# Redesigning a nanobody against an MPN domain

The target was an MPN domain-containing protein from an unclassified member of the Acidobacteriota, possibly one domain of a longer chain.

Target sequence: MASPAERHDAARLRTAPFVLPSALRQAMVAHARAAAPIECCGLLVGVGRRVMSLVPMRNVVESPTRFRIDDRAHIALQRALRATPALSIVGVYHSHPTGPSRPSPTDIAEAHYRGWLHVIVSLAGRPRVRGFVIEDGRAWPARLCTSDRAAGDG

Starting nanobody: EVQLVESGGGLVQAGGSLRLSCAASGRTSSIYSMGWFRQAPGKERTFVARITWSGGRTYYADSVKGRFTISRDNAKNTVYLQMNSLKPEDTAIYYCAARALTELGGDQYYWGQGTQVTVSS

Predicted complex (target, then binder):
Amino acid sequence: MASPAERHDAARLRTAPFVLPSALRQAMVAHARAAAPIECCGLLVGVGRRVMSLVPMRNVVESPTRFRIDDRAHIALQRALRATPALSIVGVYHSHPTGPSRPSPTDIAEAHYRGWLHVIVSLAGRPRVRGFVIEDGRAWPARLCTSDRAAGDG
Amino acid sequence: EVQLVESGGGLVQAGGSLRLSCAASGRTSSIYSMGWFRQAPGKERTFVARITWSGGRTYYADSVKGRFTISRDNAKNTVYLQMNSLKPEDTAIYYCAARALTELGGDQYYWGQGTQVTVSS
Repeated sequence: MASPAERHDAARLRTAPFVLPSALRQAMVAHARAAAPIECCGLLVGVGRRVMSLVPMRNVVESPTRFRIDDRAHIALQRALRATPALSIVGVYHSHPTGPSRPSPTDIAEAHYRGWLHVIVSLAGRPRVRGFVIEDGRAWPARLCTSDRAAGDG
Repeated sequence: EVQLVESGGGLVQAGGSLRLSCAASGRTSSIYSMGWFRQAPGKERTFVARITWSGGRTYYADSVKGRFTISRDNAKNTVYLQMNSLKPEDTAIYYCAARALTELGGDQYYWGQGTQVTVSS
């Protein structure tokens, strides 16, 4: 069981903002459109809570309502990032071509990495990009900022 | 790199037919899906049809189902869009799209330059 201090730190980190620049949000929407009507997906690479790049990935189930990234591709990216230790996989994104911009029950049940940013790109109506942290069978909305200046104390 | 070249666009009367072709060249061995999108003036680019190599699965937008057919040449990285019973609302620039795997298993996508289809009433 986590200590009280660890629980307080986890709650604080869950509510702290992530930085997801506008260019990367636009790139996610472009990927989602190119993959329609199939869900697109990919990994988020960055430093801590700052997303610095997207790694678009093949959705191996090729479904309009589910996604899965090939385990070998995921491992290959982890290995490649060892050469740049400041960078890590900090999250995942996928699209809902016709559904809302919130995690489905399946998305929540299949989330396995604590502390990751989960970004949902909905193409239902006007495109929407929303972030979540999914832990312990629950999803919490994540605050997304476009730059460190907006995310910082300043 | 993958290059996509569309052909077969043009002017046609309502009720008529056109067949679009898209040929992929360059590093084509990693392509796993190709499709068609269209963009009418002042509108966003929208999905029309897609074919995926695995299982030969095809997908269509509701607005074209039953009228358009996507197919591919098994020996080539070429896809076709047979467009029948054309309507004025089908008027758009039609773009070919391809999705390809990268060496790390990533998903990369490419667009053609587009071909104009104009359906007159």

The site comprised an alanine-rich helix (A27 to A35), the loop after it (A36 to I38), a strand and loop (V55 to P64), and part of another helix (A73 to L77). Numbering is sequential along each chain and follows no antibody scheme.

All structures and binding outcomes here were predicted by computer, not measured. Each design was made from, and compared with, the best one so far, called the template. Mutations always refer to the binder.

## Design 1: G56D

G56, in CDR2, had no steady contact with the target. With G56D, predicted affinity improved over the starting design, and the variant became the template. The aspartate made no steady contact either, so the contacts do not explain the gain.

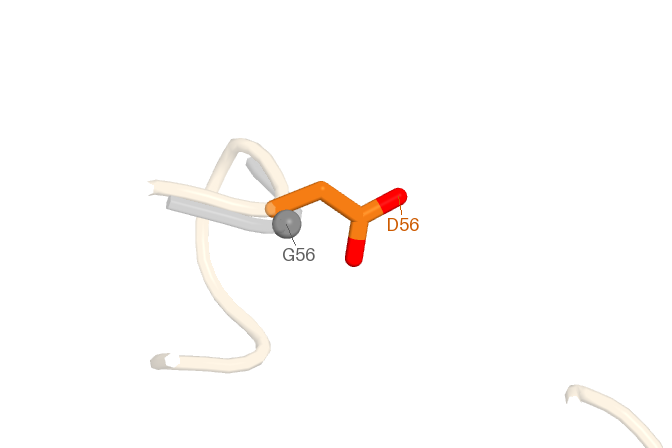
G56D has no target residue near enough to draw; close-ups show old side chains in gray, new ones in orange and target residues in blue. Only one of the repeated predictions is pictured each time, with dashes for its possible hydrogen bonds; some don't hold up in repeat predictions, and the text doesn't count them.

## Design 2: T52I

T52, in CDR2, only grazed target I38 and E62. When the binder took on T52I, its predicted engagement was enhanced, and the mutation was kept. Isoleucine packed against target I38, probably a better match for that nonpolar side chain. Binder Y59 also traded a hydrogen bond to the target E62 backbone for packing on P64, while binder Y32 reached E62.

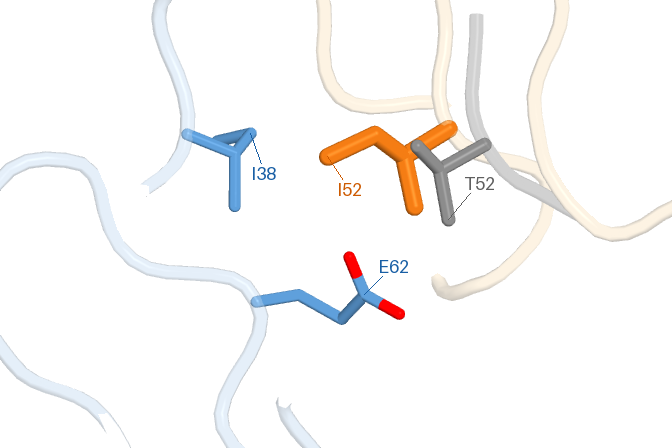
T52I beside target I38 and E62.

## Design 3: L101I

L101, in CDR3, rested against target R58. The L101I variant was expected to bind about as well as the template, which stayed unchanged. Isoleucine made the same contact, suggesting that either branching pattern serves here.

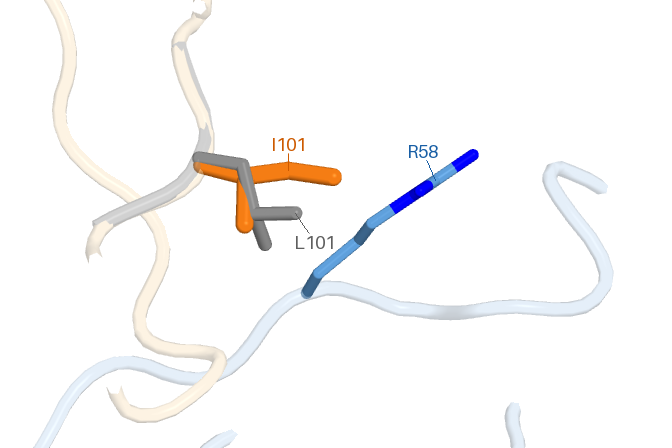
L101I beside target R58.

## Design 4: R50N

R50, in CDR2, hydrogen-bonded to the backbone of target A34 and A36 and packed against A35 and P37. Predicted affinity fell sharply with R50N, and arginine was kept. Asparagine merely brushed target P37. A helix end exposes backbone carbonyls that suit a long, positively charged donor, and asparagine was probably too short to reach them.

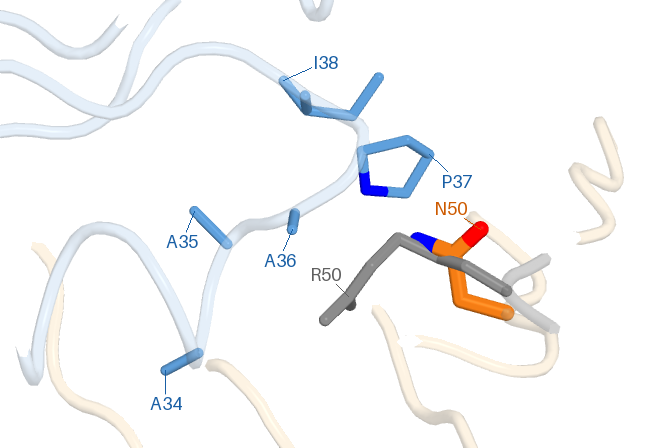
R50N beside target A34 through I38.

## Design 5: Y32W and Y59M

Y32, in CDR1, lay against target R58 and E62, and Y59, in CDR2, against P37, I38 and P64. With both mutations, predicted engagement was severely impaired, and neither was kept. Tryptophan preserved its predecessor's contacts, but methionine lost target P64, and binder I52 shifted from target I38 to E62. Weaker packing around the prolines was a plausible cause, though the bulkier tryptophan may have contributed.

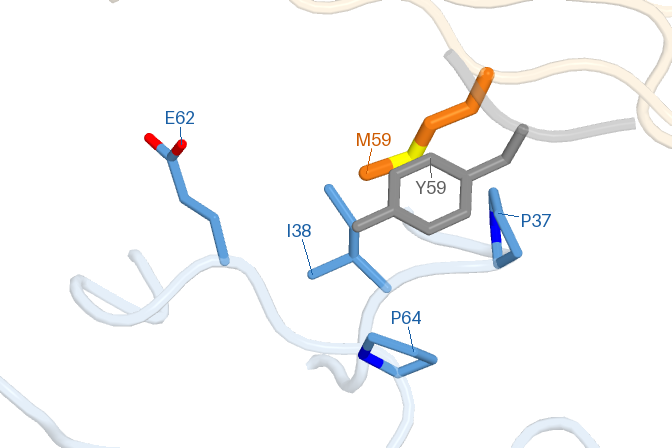
Y59M beside target P37, I38, E62 and P64.

## Design 6: D107T

D107, in CDR3, hydrogen-bonded to target H31, paired backbone to backbone with P56, and packed on P56, M57 and R58. The D107T variant was predicted to bind far less tightly and was discarded. Threonine kept the packing and backbone pairing but lost the H31 bond, pointing to the carboxylate as the valuable feature. A backbone bond between binder G105 and target R58 also disappeared.

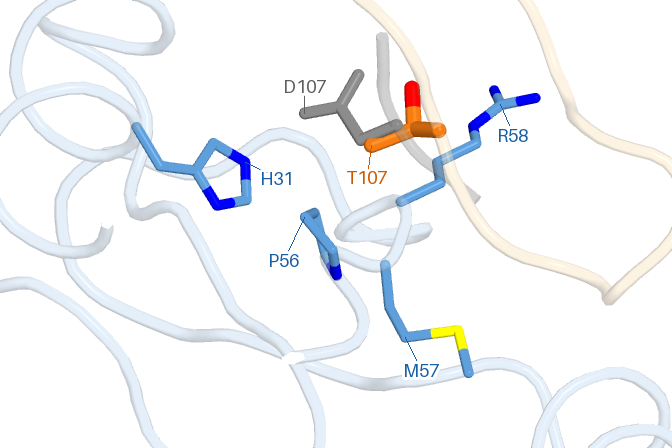
D107T beside target H31, P56, M57 and R58.

## Design 7: G105K

G105, in CDR3, formed that backbone hydrogen bond with target R58. Predicted affinity dropped steeply with G105K, so glycine stayed. The model could not place the variant reliably, leaving no contacts to interpret. The loop may need glycine's flexibility or lack room for lysine.

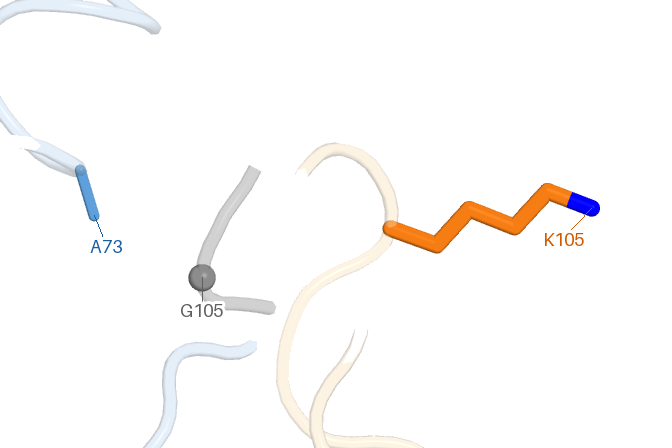
G105K, overlaid on the template's pose, near target A73.

## Design 8: R50L and Y59R

R50 bonded to the backbone of target A34 and A36, while Y59 covered P37, I38 and P64. Once the binder carried R50L and Y59R, its modelled engagement was greatly impaired, and the pair was dropped. Leucine, whose side chain cannot hydrogen-bond, only skimmed target P37 and I38. R59 kept I38 and bonded to the E62 backbone but left both prolines. A new salt bridge from binder R57 to target E62 apparently could not offset these losses.

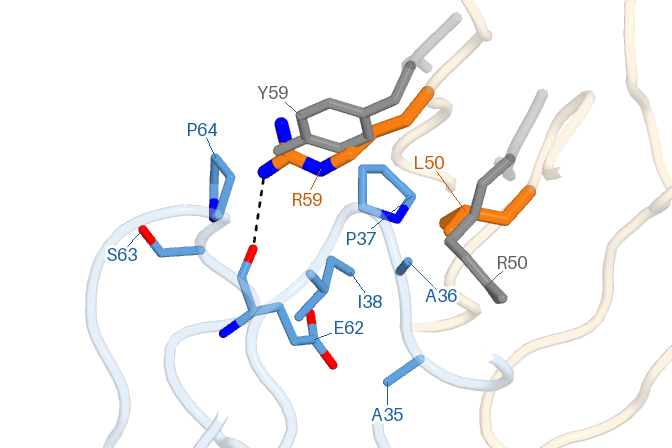
R50L and Y59R beside target A35 through I38 and E62 through P64.

## Design 9: L104I and Y109H

In CDR3, L104 lightly touched target M57, A73 and A76, and Y109 packed on H31 and A34. The double variant was expected to bind about as well as the template and was not adopted. I104 settled against target A76, while H109 kept A34 but lost H31. Both changes may have been mild, or a gain may have cancelled a loss.

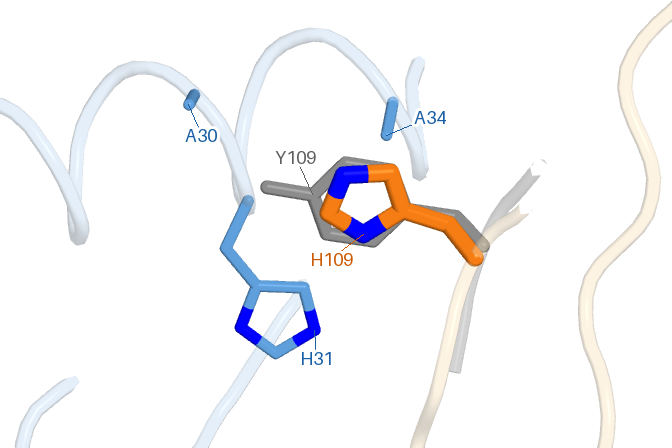
Y109H beside target A30, H31 and A34.

## Design 10: Y59A

The ring of Y59 spanned target P37, I38 and P64. Predicted affinity was greatly diminished by Y59A, and tyrosine remained. No dependable binding arrangement emerged. Aromatic rings pack well against proline, and the poor results of designs 5 and 8 were also consistent with a need for this ring.

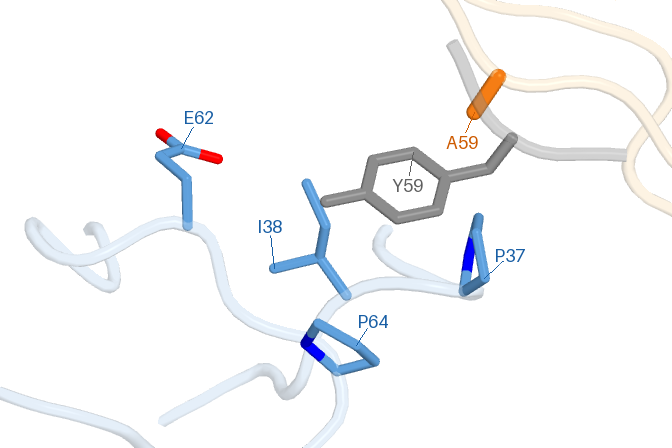
Y59A beside target P37, I38, E62 and P64.

## Design 11: D107S

D107 linked target H31 to the stretch from P56 to R58. With D107S, the binder's predicted engagement was badly impaired, and the template stood. Serine kept the backbone bond to target P56 but packed only on M57, and binder G105 lost its bond to target R58. Like threonine, serine missed H31, suggesting that a short hydroxyl cannot replace the carboxylate.

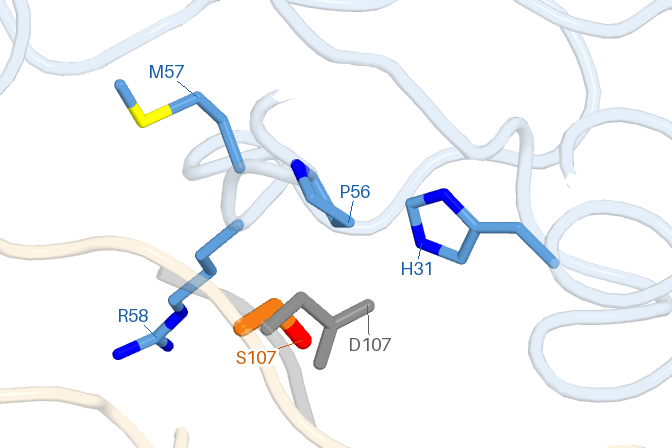
D107S beside target H31, P56, M57 and R58.

## Design 12: Y109R

Y109 lay on the target helix at H31 and A34. The Y109R variant was predicted to bind much less tightly and was set aside. Arginine kept A34 and gained a hydrogen bond to the A30 backbone, but binder R50, G105 and W111 lost contacts with target A36, R58 and A34, respectively. Histidine had also given up H31 without such a penalty, so the long, charged side chain probably disturbed the wider interface.

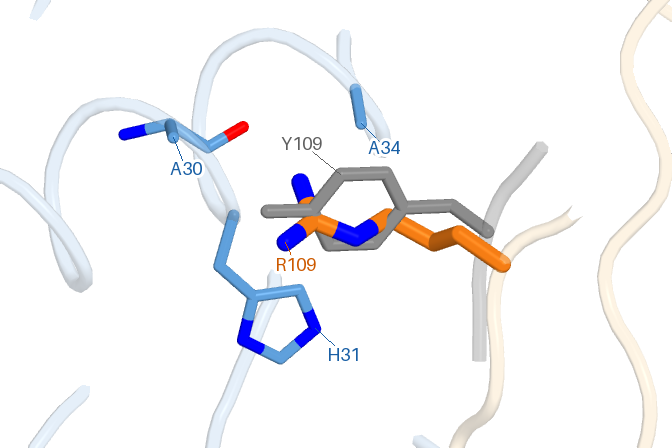
Y109R beside target A30, H31 and A34.

## Design 13: R99L and G106F

In CDR3, R99 packed on target A35, and G106 made only glancing contact with P56, M57 and R58. Predicted affinity improved with the pair, which became the new template. Leucine kept the A35 contact without a charge, and phenylalanine reached a hydrophobic patch of target V55, M57, A73 and L77. Better nonpolar burial likely outweighed the loss of binder G105's bond to target R58, but neither mutation was tested alone.

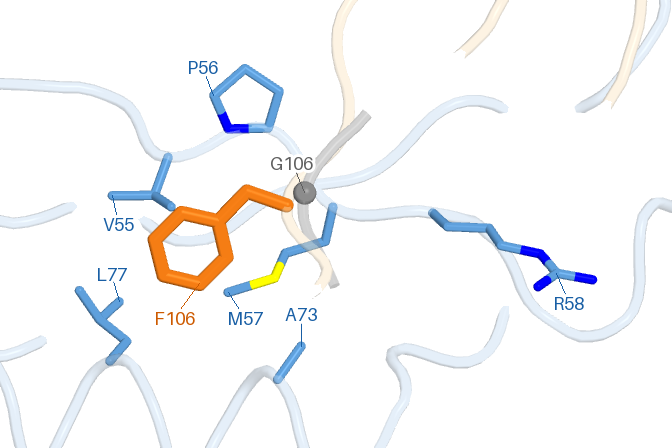
G106F beside target V55 through R58, A73 and L77.

## Design 14: D107L

In the new template, D107 still hydrogen-bonded to target H31 and the P56 backbone. When the binder took on D107L, its predicted engagement was strongly impaired, and aspartate was kept. The nanobody bound in a different pose, with leucine packing on target H31 and P56 and its backbone pairing with L54. Nonpolar contact with the histidine seemed a poor substitute for a hydrogen bond.

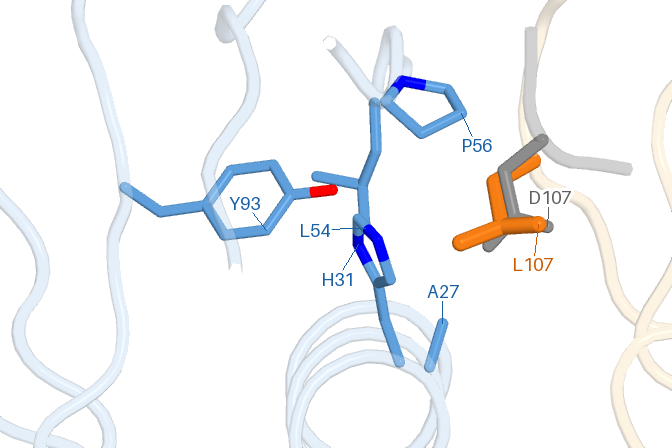
D107L, with the template overlaid on the new pose, near target A27, H31, L54, P56 and Y93.

## Design 15: R50I and F106Y

R50 bonded to the end of the target helix, and F106 covered V55, M57, A73 and L77. The double variant was expected to bind far less tightly and went no further. Its placement on the target was uncertain. Losing arginine could have sufficed, given design 4, so the effect of tyrosine's added hydroxyl remained unknown.

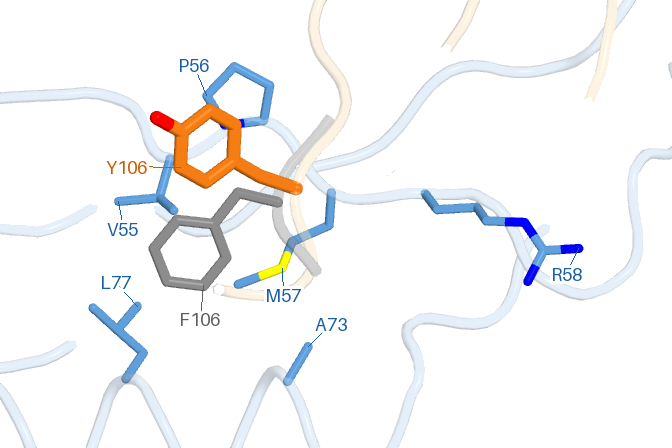
F106Y beside target V55 through R58, A73 and L77.

## Design 16: F106L

F106 touched target V55, M57, A73 and L77. With F106L, predicted affinity was roughly retained, and the template stayed as it was. Leucine packed only on target V55, so covering the whole patch with a ring appeared unnecessary.

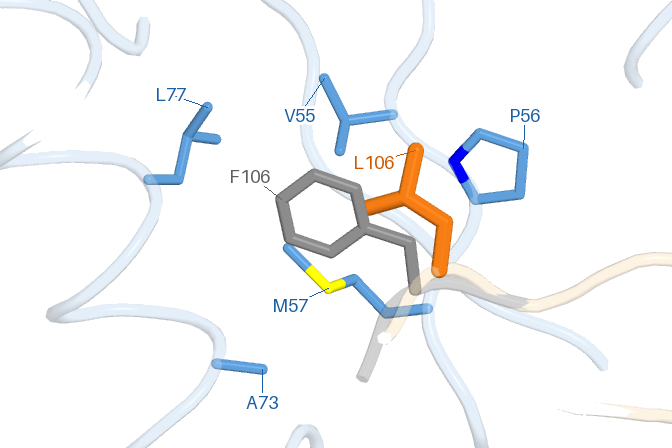
F106L beside target V55, P56, M57, A73 and L77.

## Design 17: L99N and D107L

L99 rested on target A35, while D107 bonded to H31 and the P56 backbone. With both replaced, modelled engagement was heavily impaired, and the mutations were dropped. Asparagine made no steady contact. L107 kept the backbone bond and packed on target H31, P56 and M57, but lost the H31 hydrogen bond. Because D107L alone had been so costly, the share of L99N could not be judged.

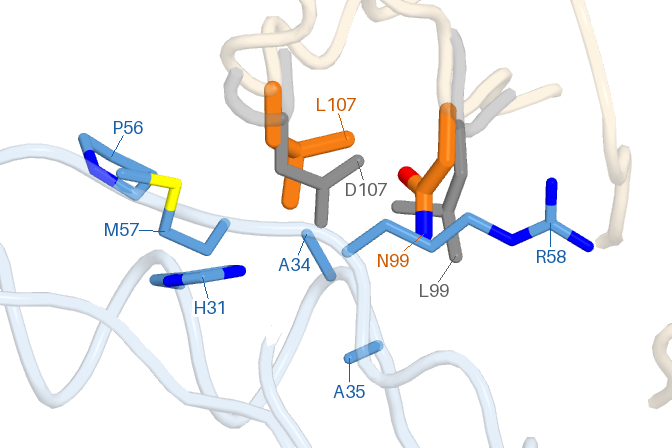
L99N and D107L beside target H31, A34, A35 and P56 through R58.

## Design 18: D107Y

D107 sat between target H31 and the segment from P56 to R58. The D107Y variant was predicted to bind much less tightly and was not kept. The model found no convincing pose. Tyrosine lacks the carboxylate, like every other replacement tried here, and may also have been too large.

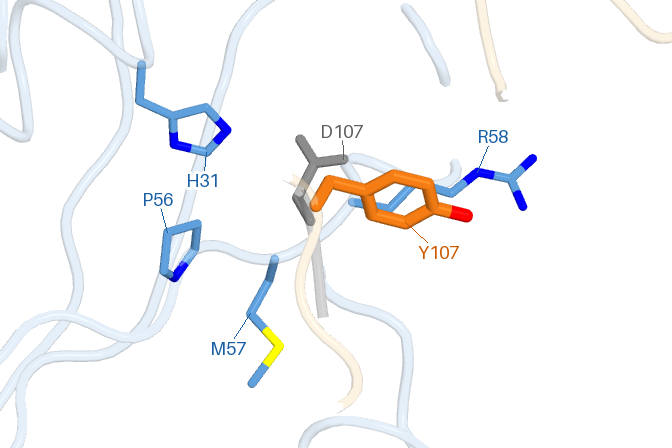
D107Y, overlaid on the template's pose, near target H31, P56, M57 and R58.

## What the target wants from a binder

The best was design 13, carrying T52I, G56D, R99L and G106F. It had a confidently modelled interface and was predicted to bind far better than the starting nanobody.

Final sequence: EVQLVESGGGLVQAGGSLRLSCAASGRTSSIYSMGWFRQAPGKERTFVARIIWSGDRTYYADSVKGRFTISRDNAKNTVYLQMNSLKPEDTAIYYCAALALTELGFDQYYWGQGTQVTVSS

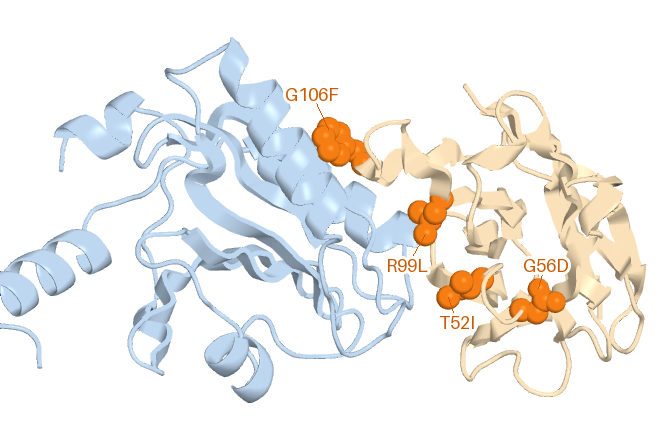
The final complex, with the target in pale blue, the binder in pale orange and the mutated side chains as orange spheres.

The predictions favored two polar anchors on the binder: R50, bonding to the backbone of target A34 and A36, and D107, bonding to target H31. Around these they favored Y59 across target P37, I38 and P64, isoleucine at 52 against I38, and leucine or isoleucine at 101 against R58. Leucine at 99, on target A35, was favored together with a hydrophobic residue at 106, where phenylalanine and leucine fared alike. Aspartate at 56 helped without any steady contact.

Binder framework residues F37, F47 and W111 packed around target A34 to P37, and E44 formed a salt bridge with target R33, but none was varied.

The predictions argued against replacing binder R50 or D107, removing the ring of Y59, or putting lysine at 105. At 109 they favored a ring, tyrosine or possibly histidine, over arginine. New hydrogen bonds and salt bridges did not rescue designs that had lost contacts at the anchors.